A nanobody against a fungal A/B barrel protein

A histidine on one of the target's helices sits cradled by aromatic side chains and a proline from the nanobody. The target is a stress-response A/B barrel domain-containing protein from Cadophora, possibly just one domain of it. Every structure and every effect on binding here is a computer prediction, not a measurement.

Target sequence: MGGIIRVIMCKIPSEKGQQEFIELYRTMGATAVKDKKPYIVSLTIGVIYPDERSKGFNVVGKTEFKDLDDMKYYEIECEAHQKMKVRAHEIGIEDYILAYYEPAVEVTH

Starting nanobody: QVQLVEYGGGSVQAGGYLRLSCVASGSISRISVTGWYRQAPGKERELVASILSSGYANYADSVKGRFTISRDNAKNTVYLQMNSLKPEDTAVYYCAAWDSIGPFSPYWGQGTQVTVSS

The two are predicted to dock like this:
Amino acid sequence: MGGIIRVIMCKIPSEKGQQEFIELYRTMGATAVKDKKPYIVSLTIGVIYPDERSKGFNVVGKTEFKDLDDMKYYEIECEAHQKMKVRAHEIGIEDYILAYYEPAVEVTH
Amino acid sequence: QVQLVEYGGGSVQAGGYLRLSCVASGSISRISVTGWYRQAPGKERELVASILSSGYANYADSVKGRFTISRDNAKNTVYLQMNSLKPEDTAVYYCAAWDSIGPFSPYWGQGTQVTVSS
């Protein structure tokens, strides 16, 4: 049974801003709850390796949810995510790309 | 789209109080967190207070204990009660609301002037 993958790629001009954004995700991931229980299946965030093909995007976050209802909760009601959005506005994020999908193929070795 | 309209600005003497309100309309079901910013002449816009959809509030240090943010979800309205006003609170106050799905930049109201005279 496949979950929902949500990916956001950001352009954050300053290295300080990139590290602040990563720290916001660390706090959000440690505190995000639904009915007082952790609900985010997995979360990763990192600095994108320098590469012209990245088109200036330099930070990428990936969040996995059990289903679409949990992703909607994350976006609309999750207090930890809402706190992160307020703080992230002050970092100076220039642009972003957001996609979410249900995996059609999963291969593990 | 979300439209935000501020009410309640005005002039008061130091030590006085004002209550601001911000009424949201449009695609209201997409609003998650709301807040108030202010901008004094020659200064950058700064966060004053924010309130989550749950009612959890956060404040800038300069206003803690004097200002209270609240929201009435039935009226799609957020309030800022400003007590013990000081001349340094003089600014244009802006309502902000974040799209639940969208980017890290909020929707903005047009602003309402607050002037505190000594």

Numbering is sequential along each chain, not by an antibody scheme. The histidine is H89, at the end of a helical stretch presenting E75, I76, E79, Q82, K83, K85 and V86. Mutations are all in the nanobody, and each mutant is built on and compared with the current lead, initially the starting sequence.

We begin with S to D at position 54, S to T at 100 and F to L at 104. S54 hydrogen-bonds to the target's E79, S100 meets its I76 and K85, and F104 nestles among its I8, F21, K85, A88 and I93. The mutant scores far below the start, with no reliable binding mode. An acid facing E79 and a smaller hydrophobic anchor are both plausible culprits.

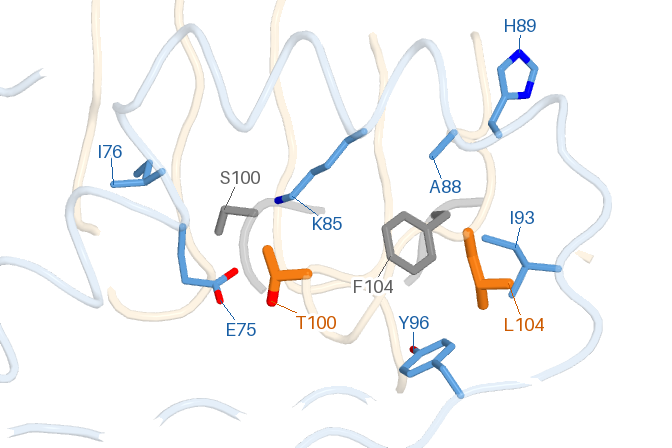
F to L at 104 and S to T at 100, old side chains gray and new ones orange, with target residues including I76, K85 and I93 in blue. Each close-up shows one of several predicted models, with close polar atoms joined by dashes; a bond that most other predictions lack is treated as absent in the text.

Next come R to N at position 30, S to T at 53 and S to Q at 100. R30 has no steady partner, S53 hydrogen-bonds to the target's Q82, and S100 lies against its I76. The predicted effect is positive, and this becomes the current lead. N30 reaches I76, Q100 rests on E75, and T53 adds packing to its bonds with Q82. The nanobody's S32 and V33 gain hydrogen bonds to I76 and Q82, so CDR1 may be better seated, though no single mutation can be credited.

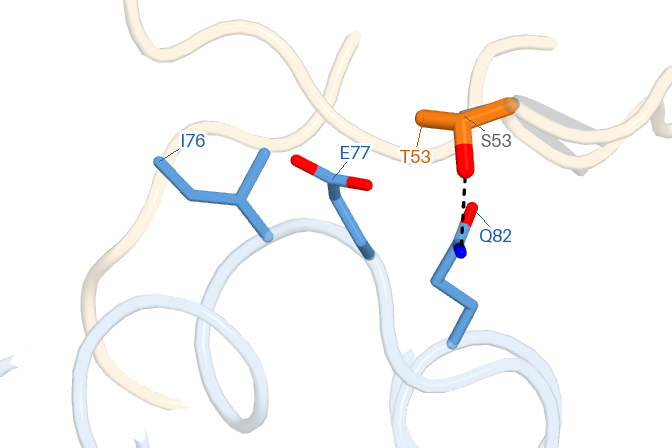
S to T at 53, with target I76, E77 and Q82.

Y to Q at position 56 replaces a CDR2 ring that leans on the target's K83. This mutant outperforms the current lead in silico and takes its place. Q56 hydrogen-bonds to K83, and a flexible polar side chain probably suits this charged patch better than a ring.

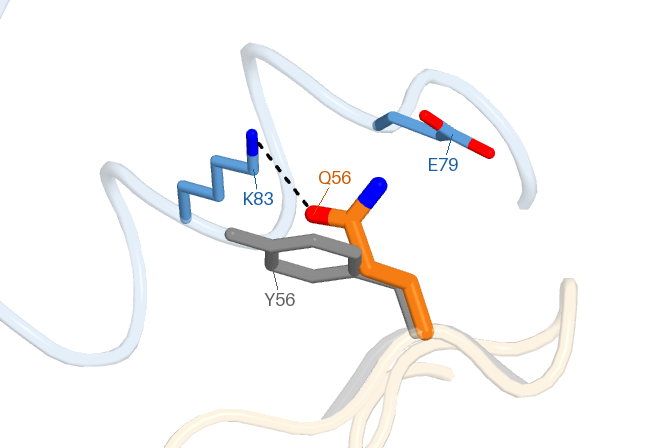
Y to Q at 56, with target E79 and K83.

Another mutant combines S to D at position 32, L to D at 52 and D to W at 99. S32 bonds to the backbone of target I76, L52 covers target E79, Q82 and K83, and the D99 backbone bonds to target K85. Predicted binding is much weaker, and no convincing complex forms. Two new acids beside an acidic stretch of helix may be repelled, though the bulky tryptophan could also contribute.

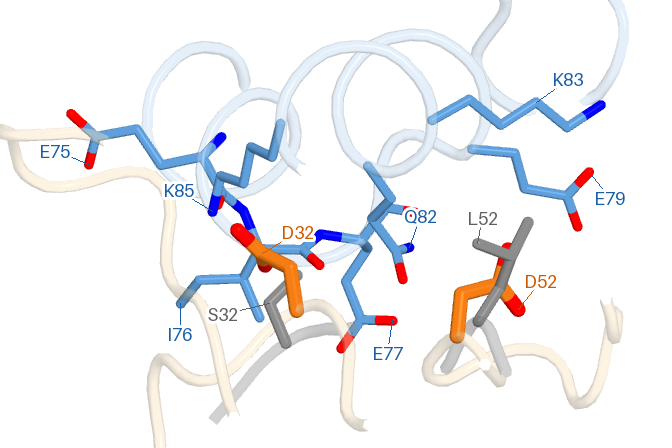
L to D at 52 and S to D at 32, laid onto the earlier design's pose, with target I76, E77, E79 and Q82.

Now take S to G at position 54, G to Y at 102 and P to F at 103. S54 bonds to the target's E79, while G102 grazes its Y96 and P103 rests on it. The mutant scores far below the current lead. F103 finds target I8 and K85, but Y102 adds little, G54 loses E79, and CDR1 gives up its bonds to I76 and Q82. Replacing both glycine and proline may reshape CDR3 enough to shift the whole nanobody.

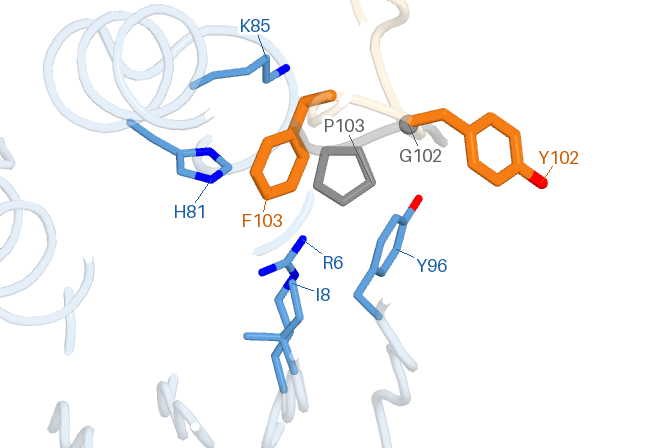
P to F at 103 and G to Y at 102, with target I8, K85 and Y96.

N to T at position 30, S to M at 32 and P to E at 106 alter two contacts with the target's I76 and one with its H89. The predicted effect is strongly negative. E106 hydrogen-bonds to H89, but T30 loses contact, M32 moves onto Q82, and the nanobody's V33 lets go of K85 and V86. Methionine may be too long to let CDR1 lie close to the helix.

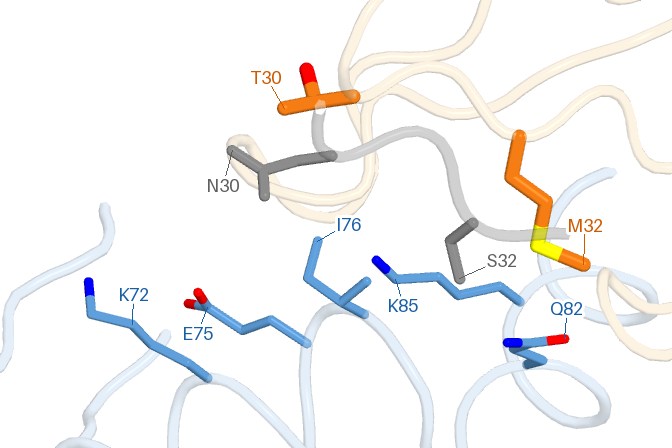
S to M at 32 and N to T at 30, with target I76, Q82 and K85.

P to Y at position 103 changes only the proline resting on the target's Y96. It scores level with the current lead and is not kept. Y103 packs against target I8, H81 and K85 and hydrogen-bonds to H81. There is evidently room for a ring, but the added contacts bring no predicted gain.

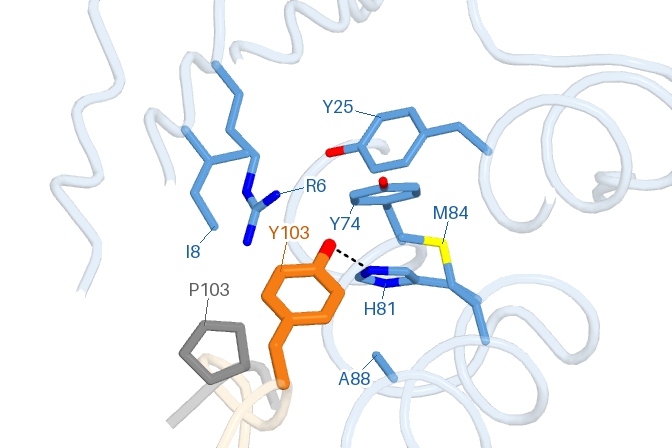
P to Y at 103, with target R6, I8 and H81.

Consider L to M at position 52, Q to Y at 56 and Q to D at 100. L52 spans the target's E79, Q82 and K83, Q56 bonds to K83, and Q100 here touches I76. The mutant underperforms in silico. M52 keeps the same partners, Y56 only brushes E79, and D100 sits near the like charge of target E75. Undoing the glutamine at 56 probably costs something, and repulsion may add to it.

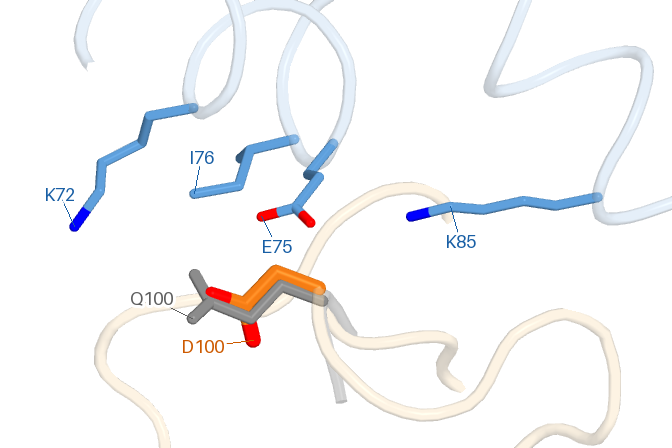
Q to D at 100, with target E75 and I76.

Then come L to T at position 52, I to N at 101 and S to A at 105. L52 covers the same polar patch, the I101 backbone bonds to the target's Y96, and S105 skims its H89. Predicted binding is stronger, and all three mutations enter the current lead. T52 hydrogen-bonds to E79 while still touching Q82, N101 has no steady partner, and A105 remains peripheral. A small hydroxyl facing the glutamate is the likeliest explanation, although it is not tested alone.

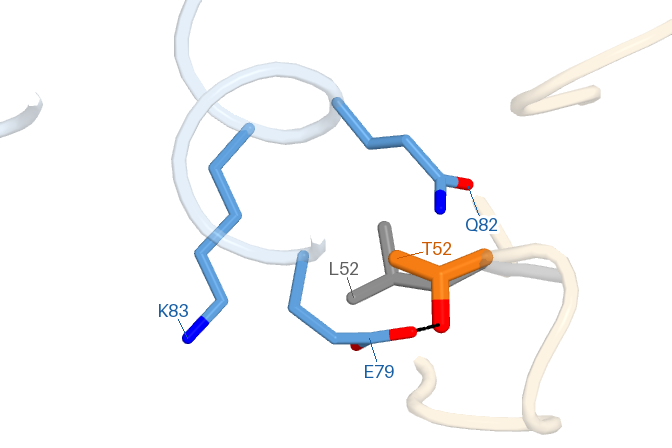
L to T at 52, with target E79, Q82 and K83.

S to Y at position 32, S to K at 54 and D to H at 99 replace residues bonded to the target's I76, E79 and K85, respectively. This mutant falls far below the current lead in silico. Y32 spreads across the helix and bonds to the E75 backbone, K54 bonds to E79 through its own backbone, and H99 keeps the K85 link. The nanobody's N30 and V33 both lose contacts, suggesting that the tyrosine displaces its neighbors.

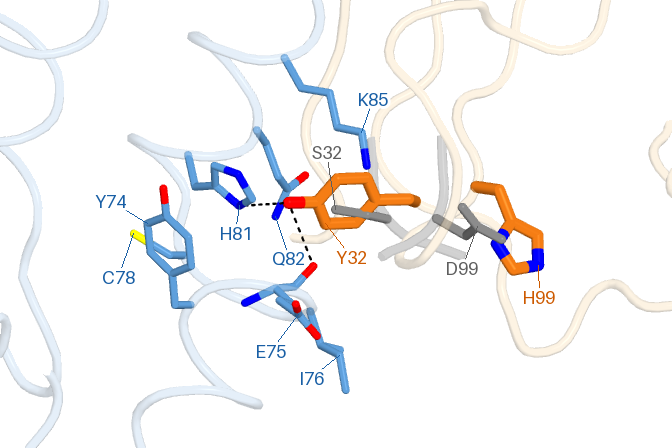
S to Y at 32 and D to H at 99, with target E75, I76, Q82 and K85.

V to Q at position 33 alters a residue that packs against the target's Q82, K85 and V86 and bonds to Q82 through its backbone. The predicted effect is large and negative, with no dependable docking. This lone mutation suggests that the spot needs a compact, nonpolar side chain.

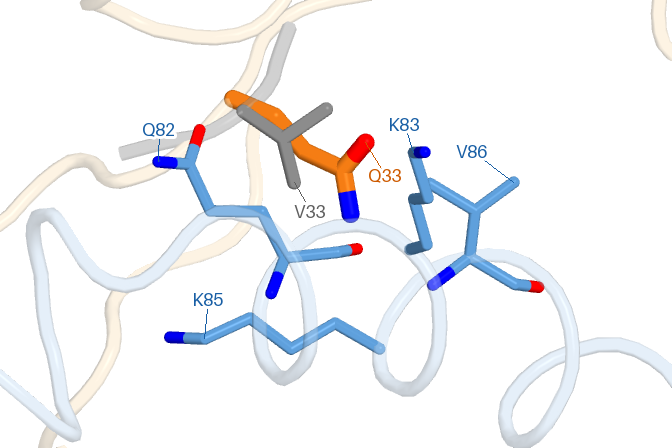
V to Q at 33, laid onto the earlier design's pose, with target Q82, K85 and V86.

W to D at position 98 removes an indole lying across the target's K85, V86 and H89. Predicted binding is far weaker, and the model cannot place the nanobody with confidence. Even with a lysine nearby, a small acid apparently cannot replace that broad surface.

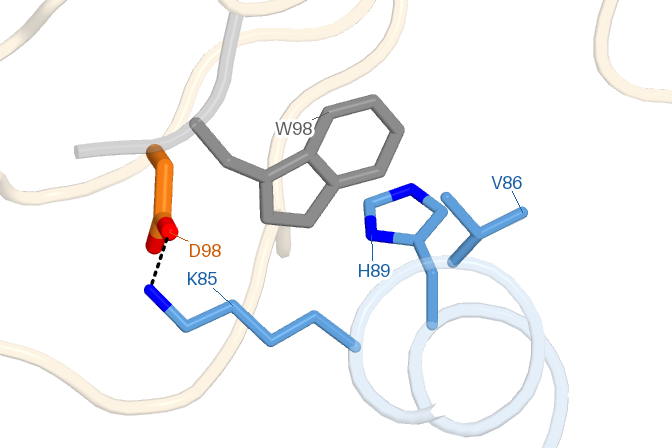
W to D at 98, with target K85, V86 and H89.

The next mutant carries T to R at position 53, S to N at 54 and F to L at 104. T53 holds the target's Q82, S54 bonds to its E79, and F104 sits among its F21, M84, K85, A88 and I93. It scores below the current lead. N54 preserves the E79 bond, but R53 keeps only the backbone link to Q82 and turns to I76, while L104 leaves the pocket for Y96. Either loss could explain the drop.

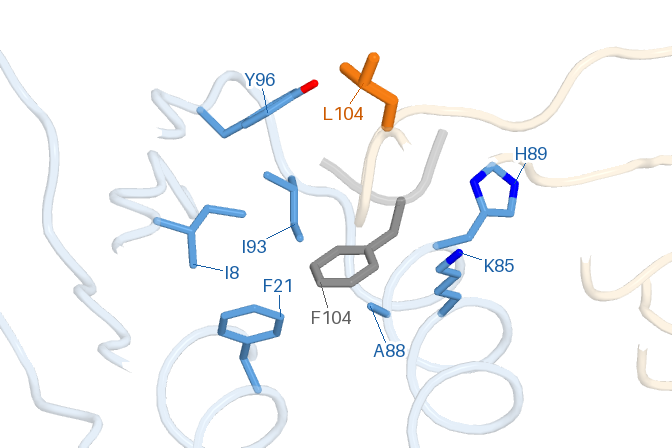
F to L at 104, with target F21, A88, I93 and Y96.

Q to K at position 56 replaces an amide now bonded to both E79 and K83 of the target. Predicted binding is essentially unchanged, and the glutamine stays. K56 packs on E79 without either hydrogen bond, so those bonds look dispensable, or perhaps charge attraction compensates.

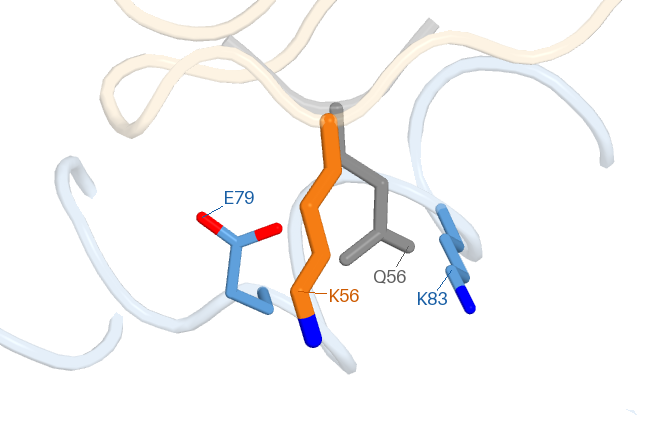
Q to K at 56, with target E79 and K83.

S to T at position 32, P to M at 103 and F to L at 104 affect the bond to the target's I76 backbone, the packing on its I93 and Y96, and the pocket by its F21. The mutant underperforms in silico. T32 loses the hydrogen bond, M103 hardly reaches Y96, and L104 shifts toward target H89, D95 and Y96. Leucine again seems unable to fill the pocket, though it shares the blame.

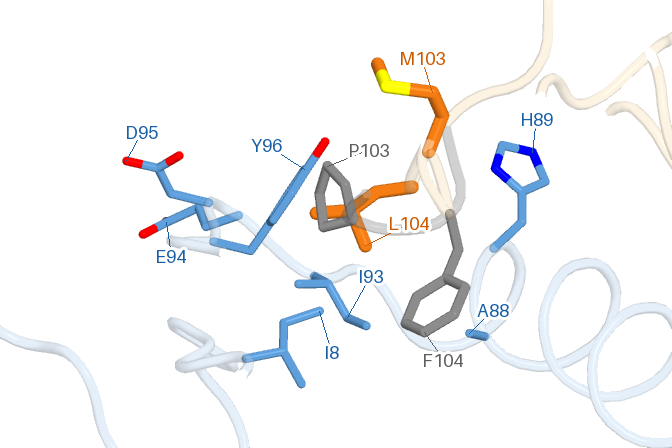
F to L at 104 and P to M at 103, with target H89, I93, D95 and Y96.

N to R at position 30, T to M at 52 and Q to L at 100 change contacts with the target's I76, E79 and E75, respectively. The predicted effect is negative. R30 approaches the like charge of target K72, M52 packs without bonding to E79, and L100 touches E75 and I76. Repulsion and the lost hydrogen bond are both reasonable explanations.

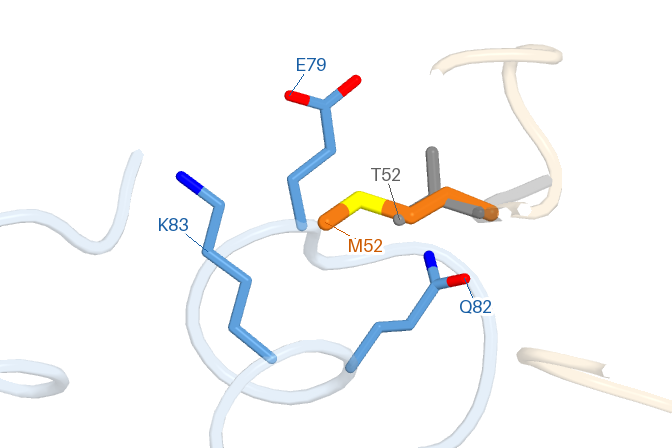
T to M at 52, with target E79, Q82 and K83.

The best design overall is therefore the current lead, carrying N30, T52, T53, Q56, Q100, N101 and A105. It scores far above the start, with a confidently modelled interface.

Final nanobody: QVQLVEYGGGSVQAGGYLRLSCVASGSISNISVTGWYRQAPGKERELVASITTSGQANYADSVKGRFTISRDNAKNTVYLQMNSLKPEDTAVYYCAAWDQNGPFAPYWGQGTQVTVSS

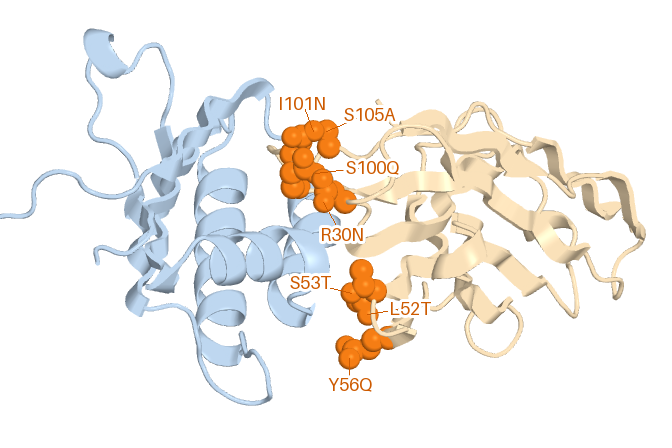
The whole final complex, target pale blue and nanobody pale orange, with side chains that differ from the start as orange spheres.

The predictions favor a nonpolar core with a small, polar rim. The nanobody's V33 and W98, against the target's K85 and V86, have the clearest support, since a polar replacement at either alone disrupts the modelled complex. Its Y37, P106 and W108 help enclose target H89, and F104 appears to need its ring for the pocket by target F21 and I93. Along the target's I76, E79 and Q82, the predictions favor short hydroxyl side chains at nanobody positions 32, 52, 53 and 54, though that evidence comes from combined mutations. Position 56 prefers a flexible polar residue, and 103 accepts proline or tyrosine. They argue against bulk at 32, leucine at 104, arginine at 30 near target K72, and new acids facing the target's E75 or E79.